The target is arsenate reductase from the Terrabacteria group: MKRVAFICVHNSCRSQMAEAFGRILGLGVMEAYSAGTETRPAINQDAVRIMKEIGVDMELLQKPKLLEDIPAVDIVVTMGCNVSCPLLPCQHREDWGLDDPSGKSDEEFRVVRNLIQAKMKDLLRRLESGAV

The starting design is a 94-residue minibinder: DLLKDYFRKALPGKKGNIVKFMFLDEKGEKHYITLPKKDVEDNFLEAMLSEIGISEKDVEVLAVNKMGDNIFTLTLYDKKKKRNMFVPIRFEVQ

Predicted starting complex, target first:
């Protein structure tokens, strides 16, 4: 089973939502992790609320983490925040080019949430077919 | 009946007579149940809750959210703990 890390600067919003979708949609297919280079104390509360709209509670199992807090992974996915982080050793690396919804409207959070979900489904399809 | 309505849409047209479910409990641990396809609509909730030691009478189904073709989340109100439970479920028809 492949290990996948979702990375942004603070590990408080986009990468946390990606970890949640990876855990749920990737159930039995991948192990999902997330981390940042400069963590915040807590997950973004707008992100928490927006994910609860679709039956996902990120705070049960997730918290902001540094890169050193996660195991070695097979795949690294960056959220498009142009993070100046060290290259993590991995077999495959990609960037999702996501806008940062922090401090913006609920609708902007929903757009990013839905886009993360769509990109996760595409990643899972590629994993299941062996393309990655 | 939100959950029955979900299964009435999700199961028709899938080939097979057996449904295998995988779901996550509140600790993120995986659990498995298997039901005959014909029995899912009336028996899934009780079977799932029994696997994690919860009585069906102690919960209320608040929402079913489709996440993918064979994946959904179930939002339950736990009457004893007076809080919501969020259960992701994946299934396969065989």
């Amino acid at each position: 089973m492949k290990r996948v890390a979702f990375i942004c600067v603070h590990n408080s919003c986009r990468s946390q939502m990606a970890e949640a979708f990876g855990r749920i949609l990737g159930l039995g297919v991948m192990e999902a992790y997330s981390a940042g280079t400069e963590t915040r104390p807590a997950i973004n509360q707008d992100a928490v609320r927006i994910m609860k709209e679709i039956g996902v509670d990120m705070e049960l199992l997730q918290k902001p983490k540094l890169l050193e807090d996660i195991p070695a992974v097979d795949i690294v996915v960056t959220m498009g925040c142009n993070v100046s982080c060290p290259l993590l050793p991995c077999q495959h690396r990609e960037d999702w080019g996501l806008d940062d919804p922090s401090g913006k409207s609920d609708e902007e959070f929903r757009v990013v949430r839905n886009l993360i979900q769509a990109k996760m489904k595409d990643l899972l399809r590629r994993l299941e077919s062996g393309a990655v | 009946d939100l959950l029955k309505d979900y299964f009435r849409k999700a199961l028709p047209g899938k080939k097979g007579n057996i449904v295998k479910f995988m779901f996550l409990d509140e600790k993120g641990e995986k659990h498995y149940i298997t039901l005959p396809k014909k029995d899912v609509e009336d028996n899934f909730l009780e079977a799932m809750l029994s696997e994690i030691g919860i009585s069906e009478k102690d919960v209320e189904v608040l929402a079913v959210n489709k996440m993918g073709d064979n994946i959904f989340t179930l939002t339950l109100y736990d009457k004893k703990k007076k809080r919501n439970m969020f259960v992701p479920i994946r299934f396969e028809v065989q």

The binder lays its β-sheet and a loop across two stretches of the target, one around the hydrophobic I24, L25 and L27, the other around I54, G55 and D57. Binder R90 adds a hydrogen bond to the backbone of target L27 and a salt bridge to target E128.

Every structure and binding verdict here comes from computation rather than experiment. Each mutant is compared with its parent, the best design so far.

The first mutant is L24K+F86D. Binder L24 rests against target R23 and L27, and binder F86 against target K52, G55 and D57. Introducing the pair sharply decreases predicted affinity, and no reliable bound arrangement emerges. Trading hydrophobic contacts for charges is the likely cost, though either replacement could be responsible.

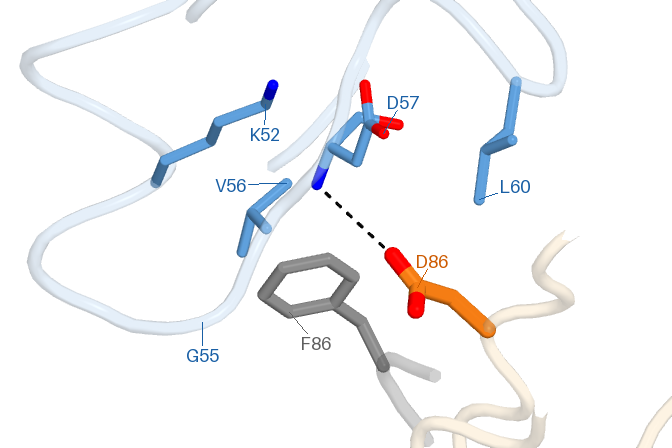
F86D near target K52, G55 and D57, with the old side chain gray, the new one orange and target residues blue. Here and below, any dashes link polar atoms that lie close in one sampled model; the text follows the consensus of the predictions, so the two can differ.

L24M changes only that first-strand leucine beside target R23 and L27. It leaves the design an about equally good binder in the prediction. The methionine keeps R23 but loses L27, while binder E26 picks up target L60, possibly an even trade. The parent stays.

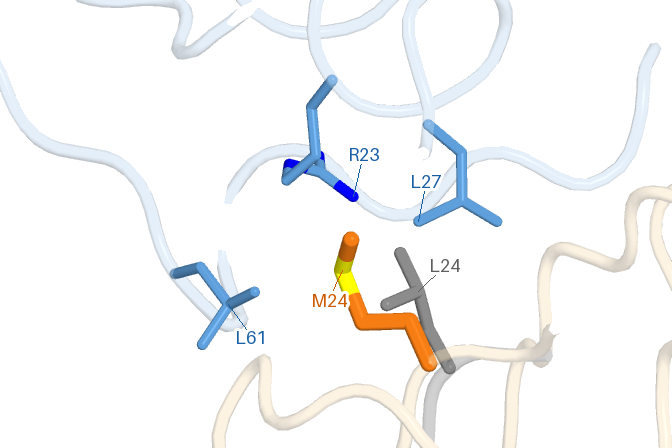
L24M beside target R23, L27 and L61.

M67K alters a binder loop residue that touches target F21 and I54 and hydrogen-bonds through its backbone to target Q117 and K121. With M67K, the binder is predicted to bind far less avidly. The model cannot place it with confidence, probably because a charge suits this hydrophobic patch poorly.

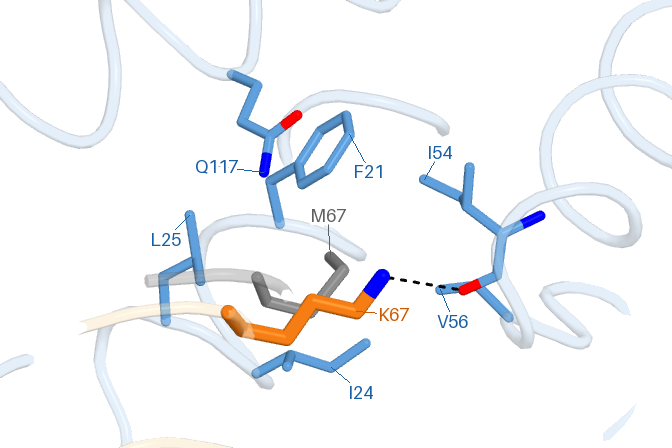
M67K among target F21, I24, L25 and I54.

P12G+M22I pairs a binder loop position that has no lasting target contact with a first-strand position lying against target L27. For this variant, predicted affinity improves, and it becomes the parent. Binder I22 still meets L27, and G12 remains uninvolved. Binder M67 shifts from target I54 toward I24, while binder T73 and F86 lose target G55 and K52, respectively. A β-branched isoleucine may suit the strand, or glycine may relax the loop; the two effects cannot be separated.

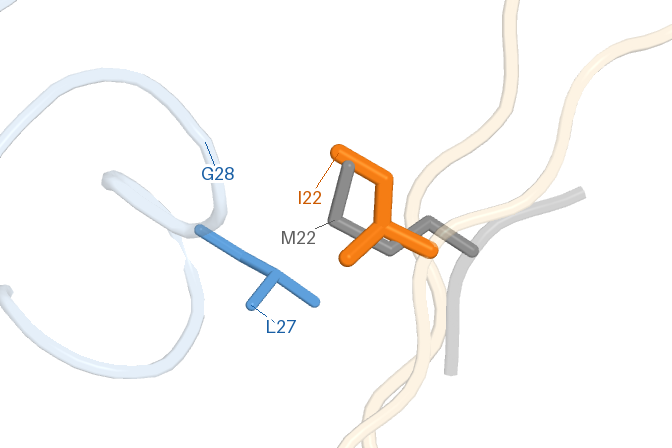
M22I next to target L27 and G28.

In M67L+P88F, the old methionine touches target F21, I24 and L25, and the fifth-strand proline touches target I24. Introducing both replacements greatly decreases predicted affinity, leaving no convincing complex. Both new side chains are hydrophobic, so shape is the likelier problem, at either position or both.

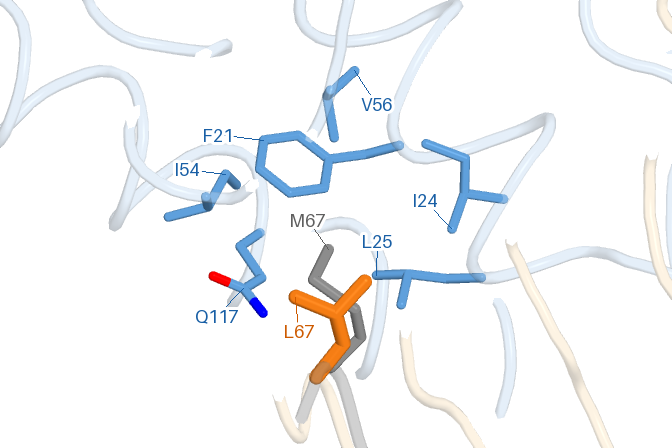
M67L with target F21, I24, L25 and I54.

I89L changes a fifth-strand residue that only grazes target L27. It leaves the design a weaker predicted binder. Leucine grazes L27 too, and binder E26 loses target L60. The local contacts do not explain the decline.

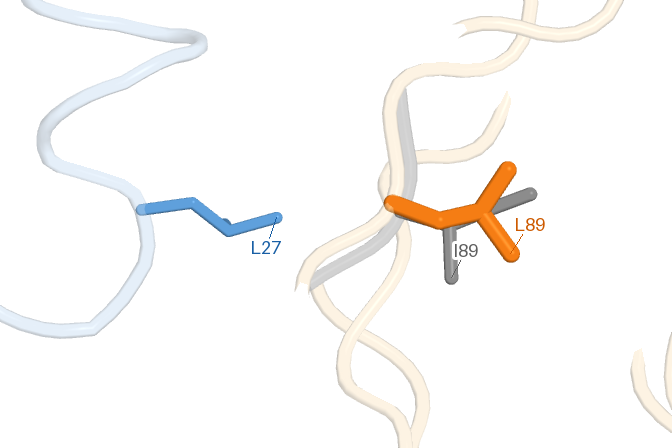
I89L near target L27.

P88L replaces the binder proline that sits against target I24. With P88L, the binder is expected to bind much less avidly, and its position on the target becomes uncertain. Proline's compact ring, or the backbone shape it imposes, may be needed to seat this strand.

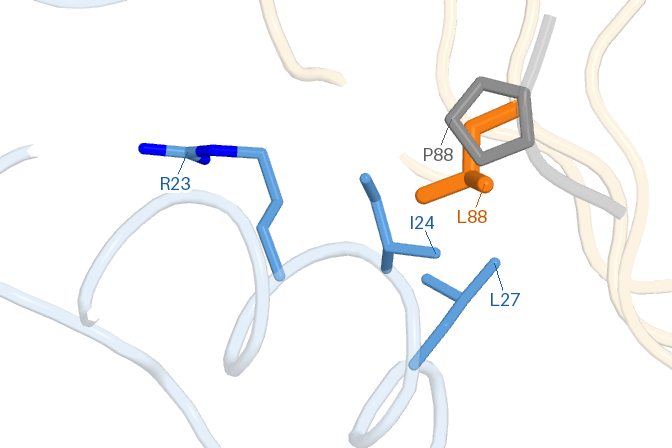
P88L beside target R23, I24 and L27.

I71A+T75S trims two fourth-strand residues: I71 contacts target I24 and L25, while T75 just brushes target G55. For this variant, computed affinity holds roughly steady, and the parent is kept. Binder A71 only skims L25, S75 still brushes G55, and binder M67 regains target I54. That regained contact may offset the lost packing.

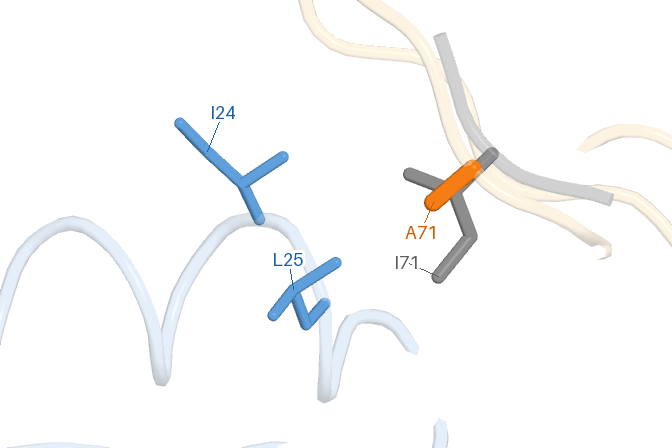
I71A facing target I24 and L25.

I71F puts an aromatic ring in place of the same isoleucine, over target I24 and L25. Introducing it decreases predicted affinity. The phenylalanine keeps only L25. Since alanine also gives up I24, an awkward fit for the ring seems a better explanation than the missing contact alone.

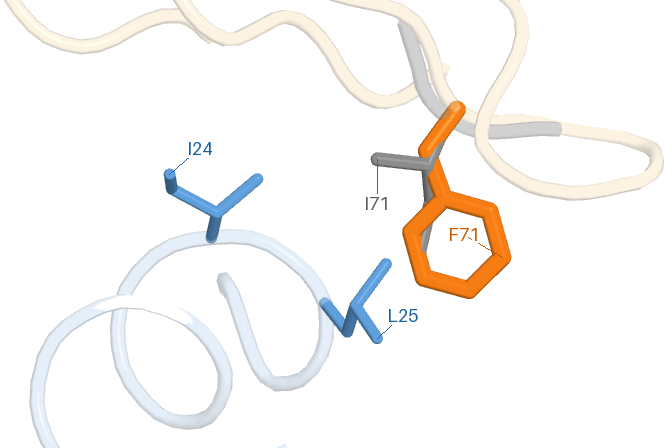
I71F facing target I24 and L25.

M67S returns to the binder loop, where methionine meets target F21, I24 and L25 and makes a backbone hydrogen bond to target K121. The replacement leaves a far weaker predicted binder, with no dependable docking. Serine could offer the same backbone bond, which suggests that the large hydrophobic side chain is what counts.

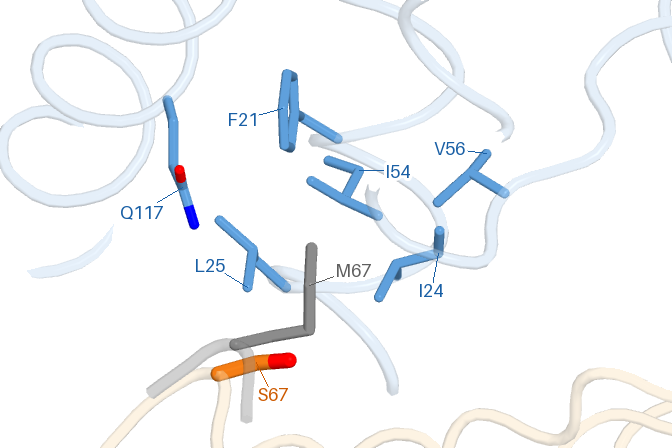
M67S among target F21, I24, L25 and I54.

F23W enlarges a first-strand binder residue that is only in glancing contact with target L27. With F23W, the binder is predicted to bind much as before, so the parent stands. Tryptophan gets no more of a hold on L27, and its extra bulk presumably goes unused.

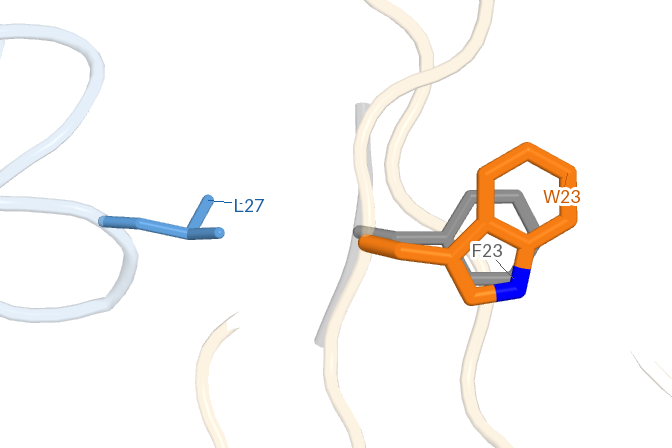
F23W near target L27.

F86L replaces the fifth-strand ring that lies over target G55 and D57. For this variant, predicted affinity improves, and the replacement is carried forward. Leucine contacts target V56, L60 and L61 instead. Binder M67 also gains target V56, binder N65 moves from target I54 to G55, and binder E26 loses target L60. The smaller aliphatic side chain seems to find better hydrophobic partners than a glycine and an aspartate.

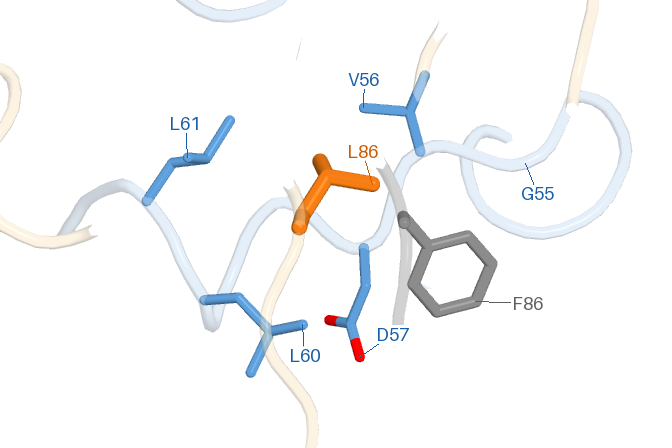
F86L with target G55, V56, D57, L60 and L61.

M67F changes the loop methionine, which in this parent touches target I24, L25 and V56. Introducing it increases predicted affinity, making this mutant the parent. Phenylalanine keeps those partners and adds target I54, although binder L86 loses target L61. A broad, rigid ring probably bridges the two hydrophobic stretches better than a flexible chain does.

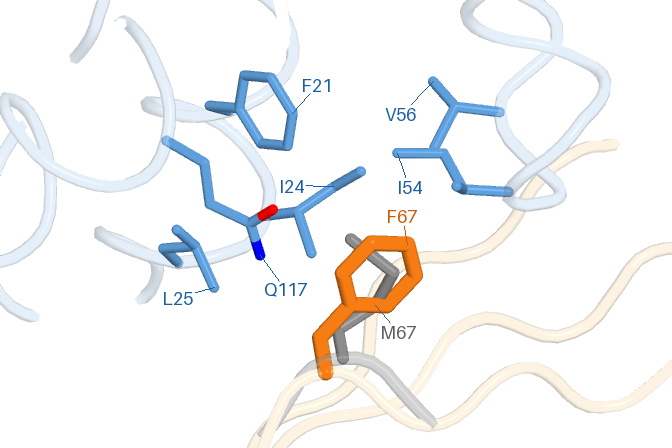
M67F among target I24, L25, I54 and V56.

I22A shortens the binder isoleucine that leans on target L27. It leaves the design a weaker binder by computation. Alanine hardly reaches L27, suggesting that this position needs enough hydrophobic length to cover it.

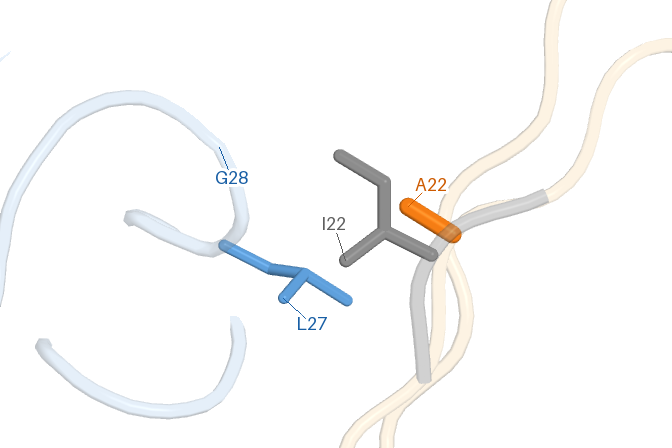
I22A next to target L27 and G28.

I71L moves the branch point of the binder side chain resting on target I24 and L25. With I71L, the binder is predicted to bind less avidly. Leucine touches the same residues, so the contacts offer no explanation. As with phenylalanine, bulk farther from the backbone may fit less comfortably.

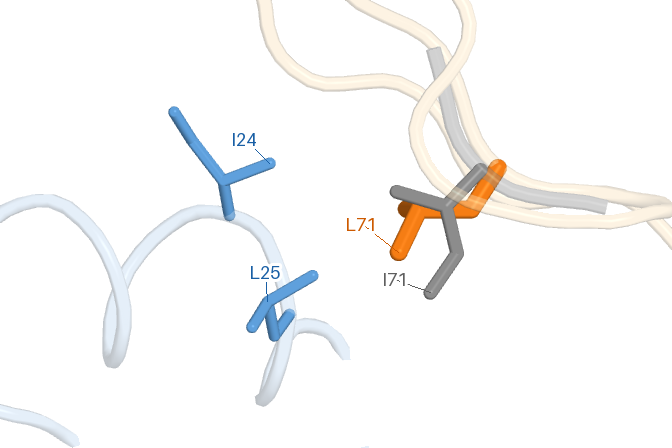
I71L facing target I24 and L25.

A10Q+S55K alters the binder's first helix and a loop, at positions with no consistent target contact. For this variant, predicted affinity is essentially unchanged, and neither replacement is kept. The new side chains also stay out of the interface, which probably explains the indifference.

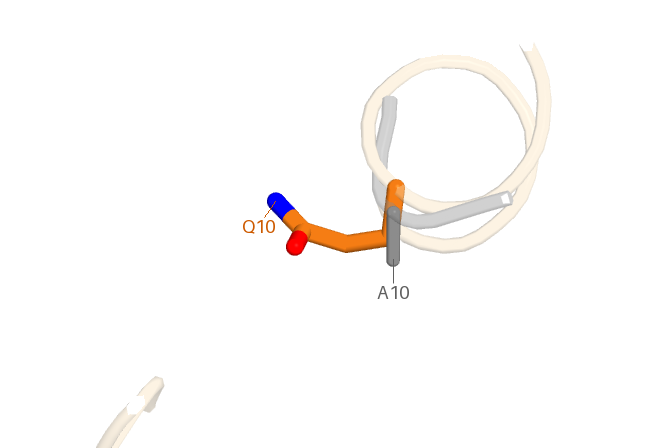
A10Q, with no target residue close enough to be drawn.

The best design overall is P12G+M22I+M67F+F86L, which has a confidently modelled interface and is predicted to bind far better than the start: DLLKDYFRKALGGKKGNIVKFIFLDEKGEKHYITLPKKDVEDNFLEAMLSEIGISEKDVEVLAVNKFGDNIFTLTLYDKKKKRNMLVPIRFEVQ

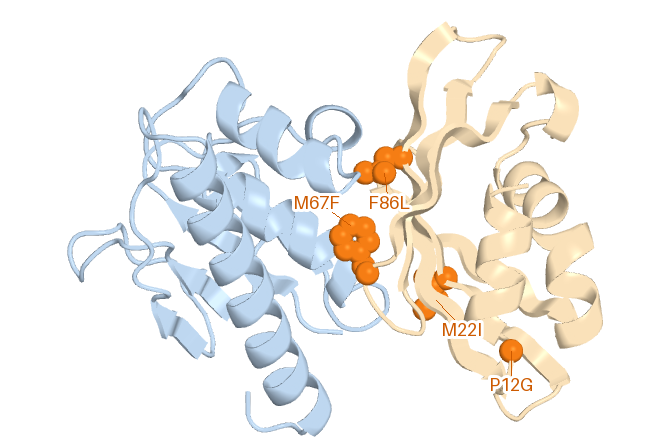
The final complex, with the target pale blue, the binder pale orange and side chains that differ from the start as orange spheres.

Against this target, the predictions favor well-fitted hydrophobic side chains spanning both halves of the site. They prefer phenylalanine at binder position 67, linking target I24 and L25 to I54 and V56, and leucine at binder 86, against target V56 and L60. Binder 22 does better with isoleucine than alanine over target L27, and binder 88 is best left as proline, against target I24 and L61. Isoleucine suits binder 71, where alanine is tolerated alongside T75S. Around this core, binder R90 hydrogen-bonds to the backbone of target L25 and L27 and pairs with target E128, while binder K30 pairs with target E31, though no mutant tests these polar contacts.

The predictions argue against lysine or serine at binder 67, leucine or phenylalanine at 71, leucine at 88 or 89, and the charged pair L24K+F86D. Hydrophobicity alone does not earn their favor: each side chain also needs the shape that suits its position.